This site asks a binder to cover hydrophobic side chains on a helical surface crowded with charges of both signs: arginines along one stretch, glutamates along another. The target is the GST C-terminal domain of the stringent starvation protein A homolog from Coxiella burnetii, and the binder is an antibody Fv.

Target: YPVARSRCRLLMYRIERNFYHSMKIIEEGTPKQAETEREFLTKELIELDPVFGEKTYFMNDDFTLVDCVMAPLLWRLPHLGVHVPPRAAKSMYKYKKLIFERESFKASLSESESEL

Starting binder: VH: EVQLVESGAEVKKPGSSVKVSCKASGDTFSDYEISWVRQAPGQGLEWMGGIVPEIDVANYAQKFQGRVTITADESTSTAYMELSSLRSEDTAVYYCARELDWNGGPRIFLYGLDVWGQGTTVTVSS VL: QSALTQPASVSGSLGQSVTISCTGSSSNPIGYGKMSWYQQHPGKAPNLMIYDNKRASGVSNRFSGSKSGNTASLTISGLQAEDEADYYCSSAGLFIGYVFGGGTKLTVL

Structure prediction before any mutation:
């Protein structure tokens, strides 16, 4: 379906432009810039929590390419010093558990990502 | 800074189509979503859809799915909205608007529409 | 018909404060969306005033936004004649688009 494919491409694009941009600043920015972006990521992920709970996977009943973009972001959060309170994001943490236990996700990790 | 300039007013007959243009001035047309919002006389604002020019992806409000087509031309920094099978109820002002530039960088997280065109009046009458 | 419910009109005297409410529905809840507020004078395009409870660039600190549960509020303090306009709330569903309230006409007495 063209509408569903367009929605998928749009979601992937927005996750890249918003969340991965912040992750790059956390890694490469000044300590003040990095802390500002950690606060941004934490706030945005808490606000997304209901969305993580609407479907089995991110906004879909089936695993899609959107999950392939979302999962590495969530995997890297502790490494970046982003600590989303579990009580504020219960659905996100349930999603993390589901996604991180997939053999396809484990197989896709880089060596450095596996060491996190 | 960024300005959005729309094409001129149009008078159309029922059953025809209208295509409104929205030309952006500024250096980052492709980086932002352009939305189309209409307002019938004496009524409120109604989001019709939008486009992300960089990836050529349009998204439409369900009410307009099948009648509206939104496109963009990066070489001219212009977005277009075409509405087909016009009815008298489609008489409205049609605005283009750009997504807010959050934190001084190109972000497309939907926070709000901060740059608006002047509006294009479309009148549908027999 | 509108996905977000606003009062049709509110009024206040010069120098007073007014609050305009915006309430979601079960089919269009605002609890997880980004909220924005727009001011529109007759014959003009809407102007972004508030996004995510922050003031847009150049907007007076007399304007403030808040959100609690399924209700967002725009508060205008120190009312001036120029504040007489239509005000629209909007919710941006994460990654999907915008919905607008029906609008509120503010009259300054």
């Amino acid at each position: 379906y063209p509408v569903a494919r367009s929605r998928c491409r749009l979601l992937m694009y927005r996750i890249e432009r918003n969340f991965y941009h912040s992750m790059k600043i956390i890694e490469e920015g000044t300590p003040k810039q990095a802390e500002t972006e950690r606060e941004f990521l934490t706030k945005e992920l808490i606000e997304l929590d209901p969305v993580f709970g609407e479907k089995t996977y991110f906004m879909n009943d089936d695993f899609t390419l959107v999950d392939c973009v979302m999962a590495p972001l969530l995997w890297r959060l502790p490494h970046l010093g982003v600590h989303v309170p579990p009580r504020a994001a219960k659905s996100m943490y349930k999603y993390k558990k589901l996604i991180f236990e997939r053999e396809s996700f484990k197989a896709s990790l880089s060596e450095s990502e596996s060491e996190l | 800074e960024v300005q959005l300039v729309e094409s001129g007013a149009e008078v159309k007959k029922p059953g025809s189509s209208v295509k409104v243009s929205c030309k952006a001035s500024g250096d980052t047309f492709s980086d932002y979503e352009i939305s189309w919002v209409r307002q019938a006389p004496g009524q409120g604002l109604e989001w019709m859809g939008g486009i992300v020019p960089e990836i050529d992806v349009a998204n439409y409000a369900q009410k307009f799915q099948g009648r509206v087509t939104i496109t963009a031309d990066e070489s001219t920094s212009t977005a277009y909205m075409e509405l087909s099978s016009l009815r008298s109820e489609d008489t409205a002002v049609y605005y283009c608007a750009r997504e807010l530039d959050w934190n001084g960088g190109p972000r497309i997280f939907l926070y709000g529409l901060d740059v608006w065109g002047q509006g294009t009046t479309v009148t549908v009458s027999s | 018909q509108s996905a977000l419910t606003q009062p049709a009109s509110v009024s206040g005297s010069l120098g007073q404060s007014v609050t305009i409410s915006c309430t979601g529905s079960s089919s269009n809840p605002i609890g997880y969306g980004k909220m924005s507020w727009y001011q529109q004078h007759p014959g003009k395009a809407p102007n972004l005033m508030i996004y995510d409870n922050k003031r847009a660039s150049g907007v007076s600190n007399r304007f403030s936004g808040s959100k609690s549960g399924n209700t967002a509020s725009l508060t205008i303090s120190g009312l001036q004649a120029e504040d007489e306009a239509d005000y629209y709330c909007s919710s941006a569903g994460l990654f999907i688009g915008y919905v607008f309230g029906g609008g509120t006409k503010l009259t300054v007495l």

Binder residues are marked HC (heavy chain) or LC (light chain), and unmarked residues are the target's. Numbering is sequential along each chain, with no antibody scheme applied. Every structure and outcome here is a computed prediction, not a lab measurement.

## Trial 1: HC E33D + LC L94M + LC F95M

If we introduce HC E33D + LC L94M + LC F95M, predicted binding is far looser. In the parent sequence, HC Glu33 forms a salt bridge with Arg14, LC Leu94 rests against Leu48, and LC Phe95 covers Leu11 and Met59. Shortening the acid and substituting flexible methionines may loosen this fit, but the mutant cannot be placed reliably, so the cause stays open. None is kept.

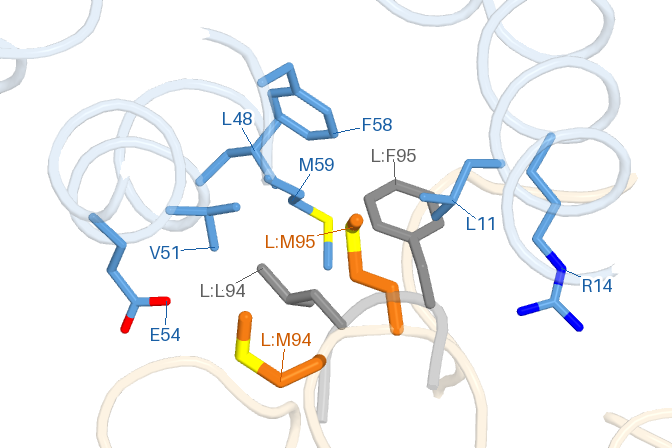
LC L94M + F95M near Leu11, Leu48 and Met59, with old side chains gray, new ones orange and target residues blue. Each close-up shows one of several predicted models, with close polar atoms joined by dashes; the text goes by what most predictions agree on, which may be fewer bonds.

## Trial 2: HC V52A

Following HC V52A, the complex shows improved predicted binding. Valine and alanine both contact Tyr13 from this CDR-H2 position. New contacts appear elsewhere: HC Ile55 with Arg9, HC Ile108 with Arg17, and a hydrogen bond from HC Arg107 to the Asn18 backbone. The smaller side chain probably lets the loops settle better. This becomes the parent sequence.

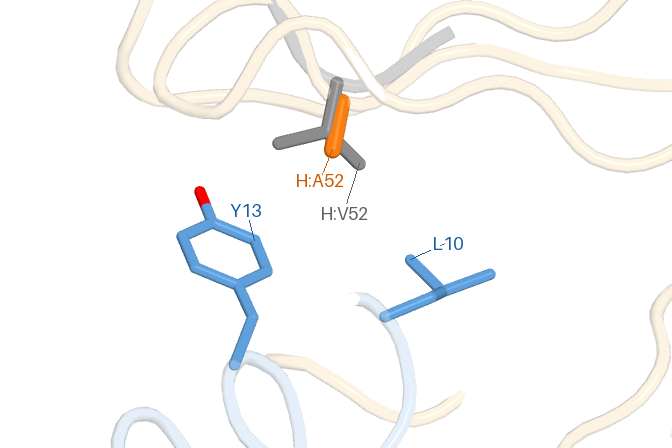
HC V52A beside Leu10 and Tyr13.

## Trial 3: HC Y111H

Taken on its own, HC Y111H appears binding-neutral in the model. The CDR-H3 tyrosine touches Phe40 and hydrogen-bonds to Glu44, while histidine holds no lasting contact. Gains elsewhere, including HC Phe109 against Leu48, may compensate. The parent sequence stays.

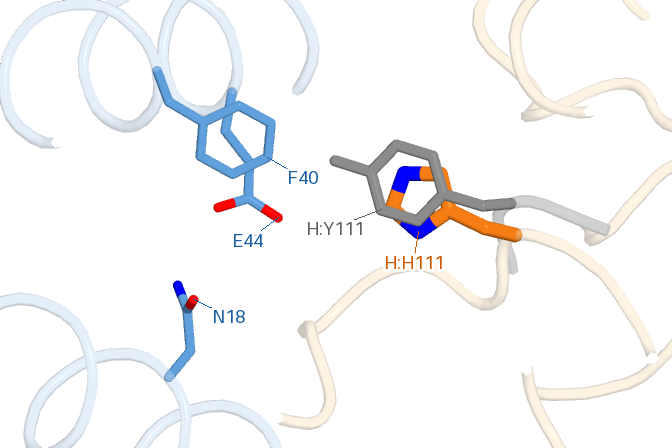
HC Y111H with Asn18, Phe40 and Glu44.

## Trial 4: HC G104Y + G105S

Carrying HC G104Y + G105S, the binder is predicted to bind about as well as the parent sequence. Neither CDR-H3 glycine has a steady target contact. The tyrosine only grazes Ile25 and Glu37, and the serine meets Phe40, but HC Asn103 loses its hydrogen bond to Glu37. Gains and losses seem to cancel, and the glycines stay.

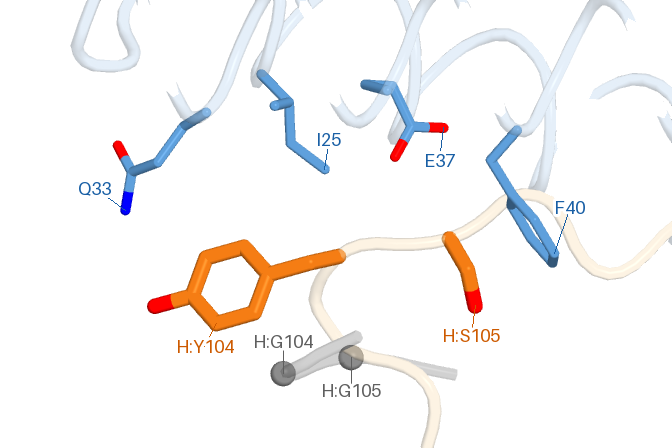
HC G104Y + G105S near Ile25, Glu37 and Phe40, with the old binder overlaid on the new pose.

## Trial 5: HC I55D + V57Y

If we introduce HC I55D + V57Y, we see much looser modelled binding. In CDR-H2, HC Ile55 lies against Arg9 and Tyr13, and HC Val57 against Ser6 and Arg9. Aspartate may be costly to bury there and tyrosine too bulky, though the mutant gives no dependable structure to check either idea. Both are dropped.

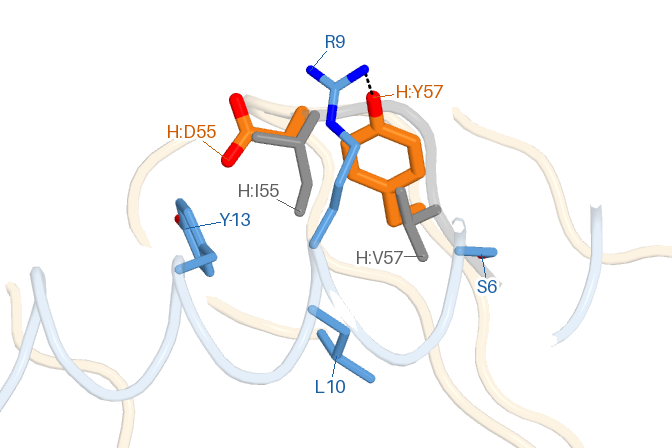
HC I55D + V57Y with Ser6, Arg9, Leu10 and Tyr13.

## Trial 6: HC E33P + N59D + Y111L

Following HC E33P + N59D + Y111L, predicted binding improves and the pose shifts. In CDR-H2, HC Asn59 touches Leu10, whereas the new aspartate forms a salt bridge with Arg7. HC Pro33 in CDR-H1 gives up the bridge to Arg14, which HC Glu99 takes over. HC Leu111 loses the tyrosine's contacts with Phe40 and Glu44.

Pairing both arginines with acids plausibly outweighs the losses, but this trial cannot divide the credit. All three mutations enter the parent sequence.

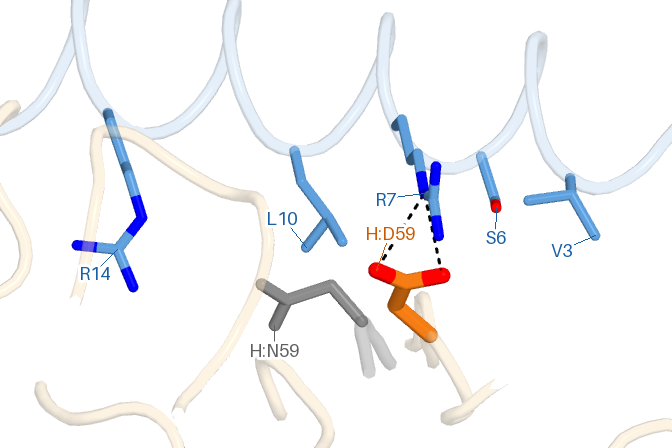
HC N59D with Arg7, Leu10 and Arg14.

## Trial 7: HC D31N + A52V + I108H

Taken together, HC D31N + A52V + I108H appear to disfavor binding in the model. Neutralizing HC Asp31 in CDR-H1 removes a salt bridge to Arg17. HC Ile108 in CDR-H3 sits against Leu11, Phe19 and Leu48, while the more polar histidine only brushes Asn18. The restored valine still touches Tyr13, but reverses an earlier gain. The pose shifts, and any of the three could contribute. None carries forward.

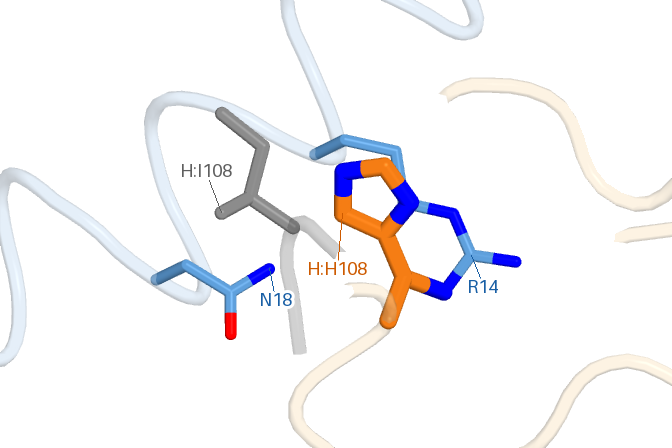
HC I108H near Arg14 and Asn18, with the old binder overlaid on the new pose.

## Trial 8: HC E99Q + L110Q

Carrying HC E99Q + L110Q, the binder has weaker predicted binding than the parent sequence. Both CDR-H3 positions engage Arg14, HC Glu99 through charge and HC Leu110 through packing. The glutamines hardly reach it. This suggests that Arg14 benefits from a countercharge, a nonpolar neighbor or both, and the original residues stay.

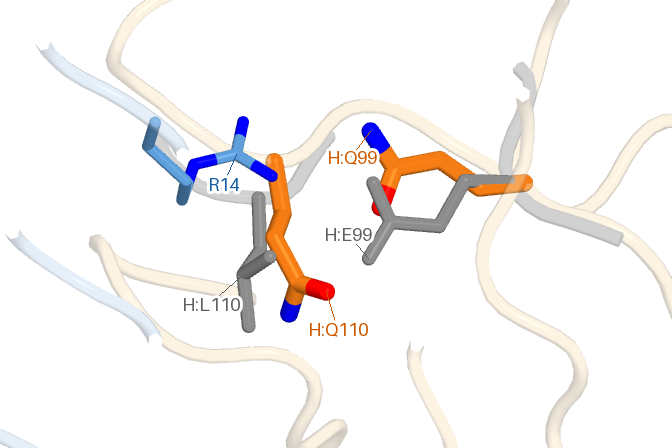
HC E99Q + L110Q around Arg14.

## Trial 9: HC P33E

If we introduce HC P33E, computed binding is looser. Proline only skims Tyr13 and Arg14, and glutamate restores the starting salt bridge to Arg14. However, HC Glu99 loses its own bridge, and CDR-H3 contacts with Phe40 and Glu37 disappear. The two acids may compete for one arginine, with the HC Glu99 pairing better suited to the loop. Proline stays.

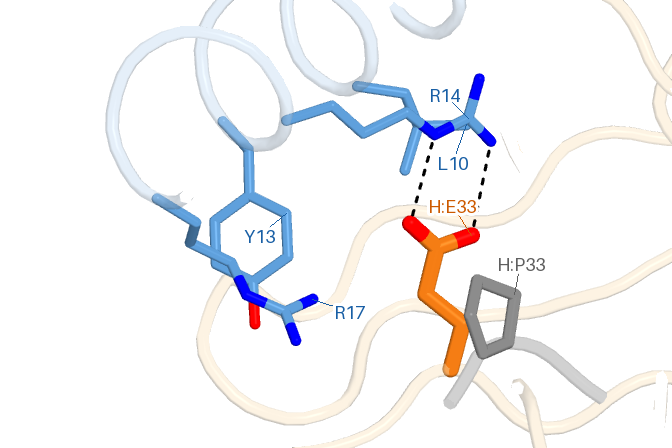
HC P33E with Tyr13, Arg14 and Arg17.

## Trial 10: HC P106I + HC R107D + LC F95Q

Following HC P106I + HC R107D + LC F95Q, the complex shows severely impaired predicted binding. HC Arg107 bridges to Glu44 and Glu47, whereas aspartate puts a like charge beside Glu44. LC Gln95 keeps the phenylalanine's contact with Arg7 but loses Leu11 and Met59. HC Ile106 trades the proline's Tyr13 and Arg17 contacts for Phe19, Leu41, Leu45 and Leu73. That new packing apparently cannot offset the repulsion and losses, and the set is discarded.

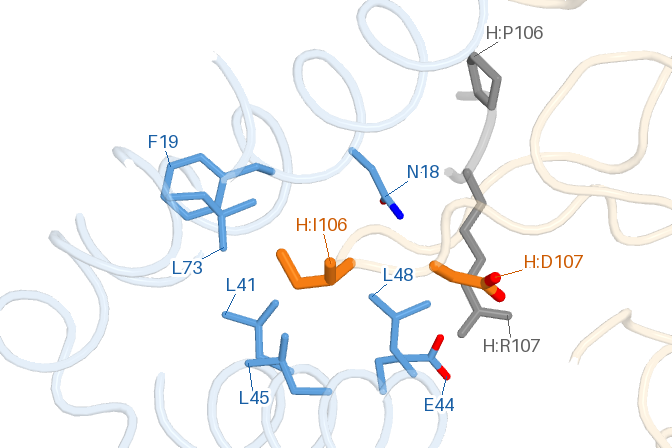
HC P106I + R107D near Phe19, Glu44 and Leu45, with the old binder overlaid on the new pose.

## Trial 11: HC N103L + L110Y

As a pair, HC N103L + L110Y are predicted to disfavor binding. HC Asn103 in CDR-H3 hydrogen-bonds to Glu37 and touches Phe40; leucine, with no side-chain donor, keeps neither contact. HC Tyr110 still lies against Arg14, but the HC Glu99 salt bridge goes, perhaps displaced by the larger ring. Neither mutation is retained.

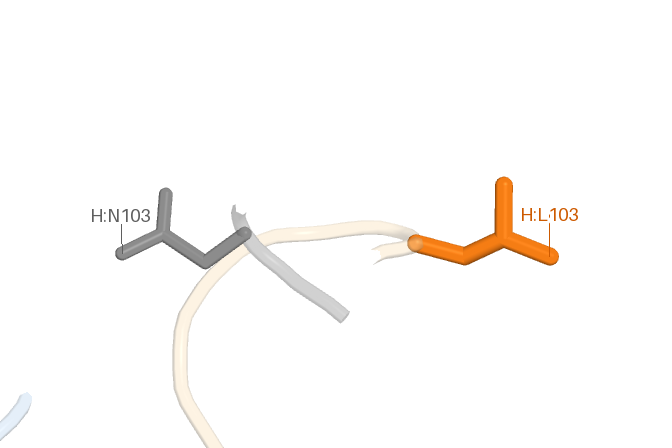
HC N103L with the old binder overlaid on the new pose and no target residue near enough to draw.

## Trial 12: HC W102Y + N103L + R107N

Carrying HC W102Y + N103L + R107N, the binder falls far below the parent sequence in predicted binding. HC Trp102 and HC Asn103 both contact Phe40, and neither replacement holds on to the target. HC Asn107 makes a backbone hydrogen bond with Asn18 but cannot replace the salt bridges to Glu44 and Glu47. CDR-H3 seems to lose much of its grip on the acidic stretch, and the parent sequence stands.

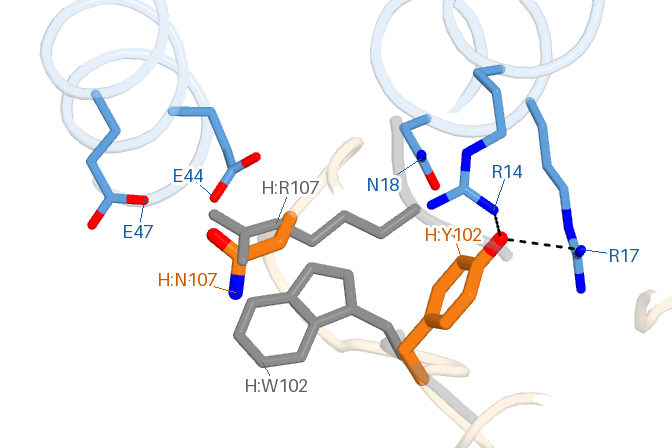
HC W102Y + R107N near Asn18, Glu44 and Glu47, with the old binder overlaid on the new pose.

## Trial 13: HC I108L

If we introduce HC I108L, we can expect looser binding. Leucine keeps the Leu48 contact but lies against Arg14 and Ile15 in place of Leu11 and Phe19. Its backbone hydrogen bonding changes too, and HC Pro106 leaves Tyr13 and Arg17. Since the two residues are isomers, shape is the likely explanation. Isoleucine stays.

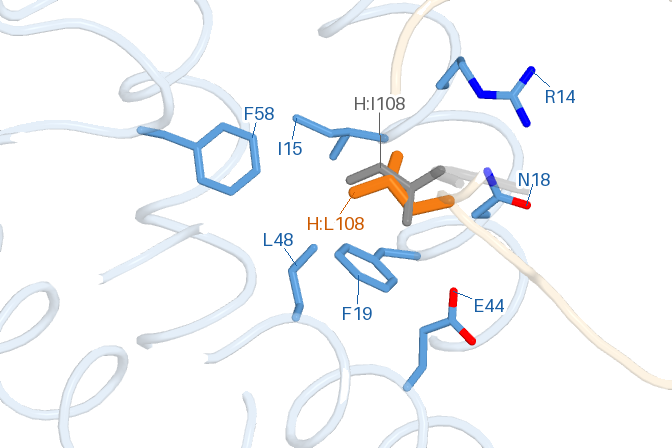
HC I108L among Arg14, Ile15, Phe19 and Leu48.

## Trial 14: LC M35Y + A92G

Following LC M35Y + A92G, the complex shows improved predicted binding. Neither position, in CDR-L1 and CDR-L3 respectively, has a steady target contact before or after, so direct contacts do not explain the gain. Elsewhere, HC Ile55 reaches Leu10, and HC Trp102 gains packing and a hydrogen bond at Glu44 as HC Arg107 loses its packing there. An indirect effect on loop positioning is plausible. Both mutations are kept.

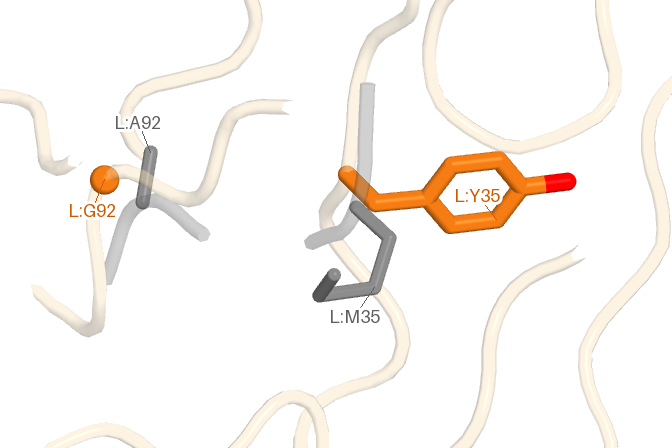
LC M35Y + A92G, with no target residue near enough to draw.

## What the predictions favor

The best design carries HC E33P + V52A + N59D + Y111L and LC M35Y + A92G, and its predicted binding is far better than the starting binder's.

Final binder: VH: EVQLVESGAEVKKPGSSVKVSCKASGDTFSDYPISWVRQAPGQGLEWMGGIAPEIDVADYAQKFQGRVTITADESTSTAYMELSSLRSEDTAVYYCARELDWNGGPRIFLLGLDVWGQGTTVTVSS VL: QSALTQPASVSGSLGQSVTISCTGSSSNPIGYGKYSWYQQHPGKAPNLMIYDNKRASGVSNRFSGSKSGNTASLTISGLQAEDEADYYCSSGGLFIGYVFGGGTKLTVL

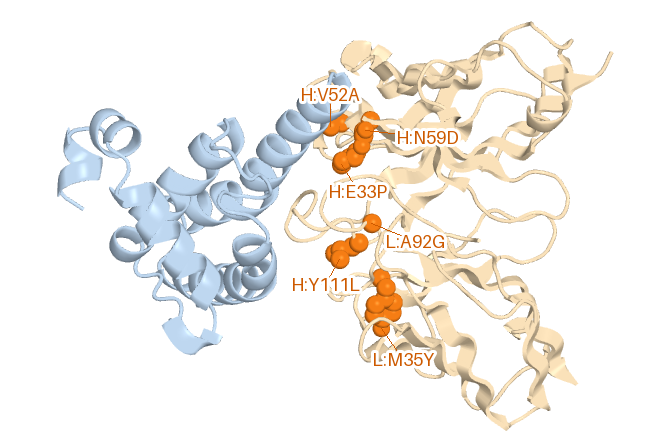
The whole final complex, with the target pale blue, the binder pale orange and side chains that differ from the start as orange spheres.

The predictions favor acids facing the target's arginines: HC Asp59 at Arg7, HC Glu99 at Arg14, and HC Asp31 and HC Glu54 at Arg17. Facing its glutamates, they favor positive charges and hydrogen-bond donors: HC Arg107 and HC Trp102 at Glu44, LC Lys34 at Glu47, HC Asn103 at Glu37 and LC Tyr32 at Glu54.

The modelled nonpolar contacts rest on HC Ile108 against Leu11, Phe19 and Leu48, supported by HC Phe109, LC Leu94 and LC Phe95. HC Ile55 and HC Val57 cover Leu10, and HC Leu110 flanks Arg14. Many of these roles are inferred from contacts or grouped mutations. The clearest individual preferences are for small HC Ala52, beta-branched HC Ile108 and, in the later pose, HC Pro33 over glutamate.

The predictions argue against a second acid competing for Arg14, a negative charge beside Glu44, and polar replacements at the nonpolar contacts. They also suggest that positions without direct target contact are worth varying.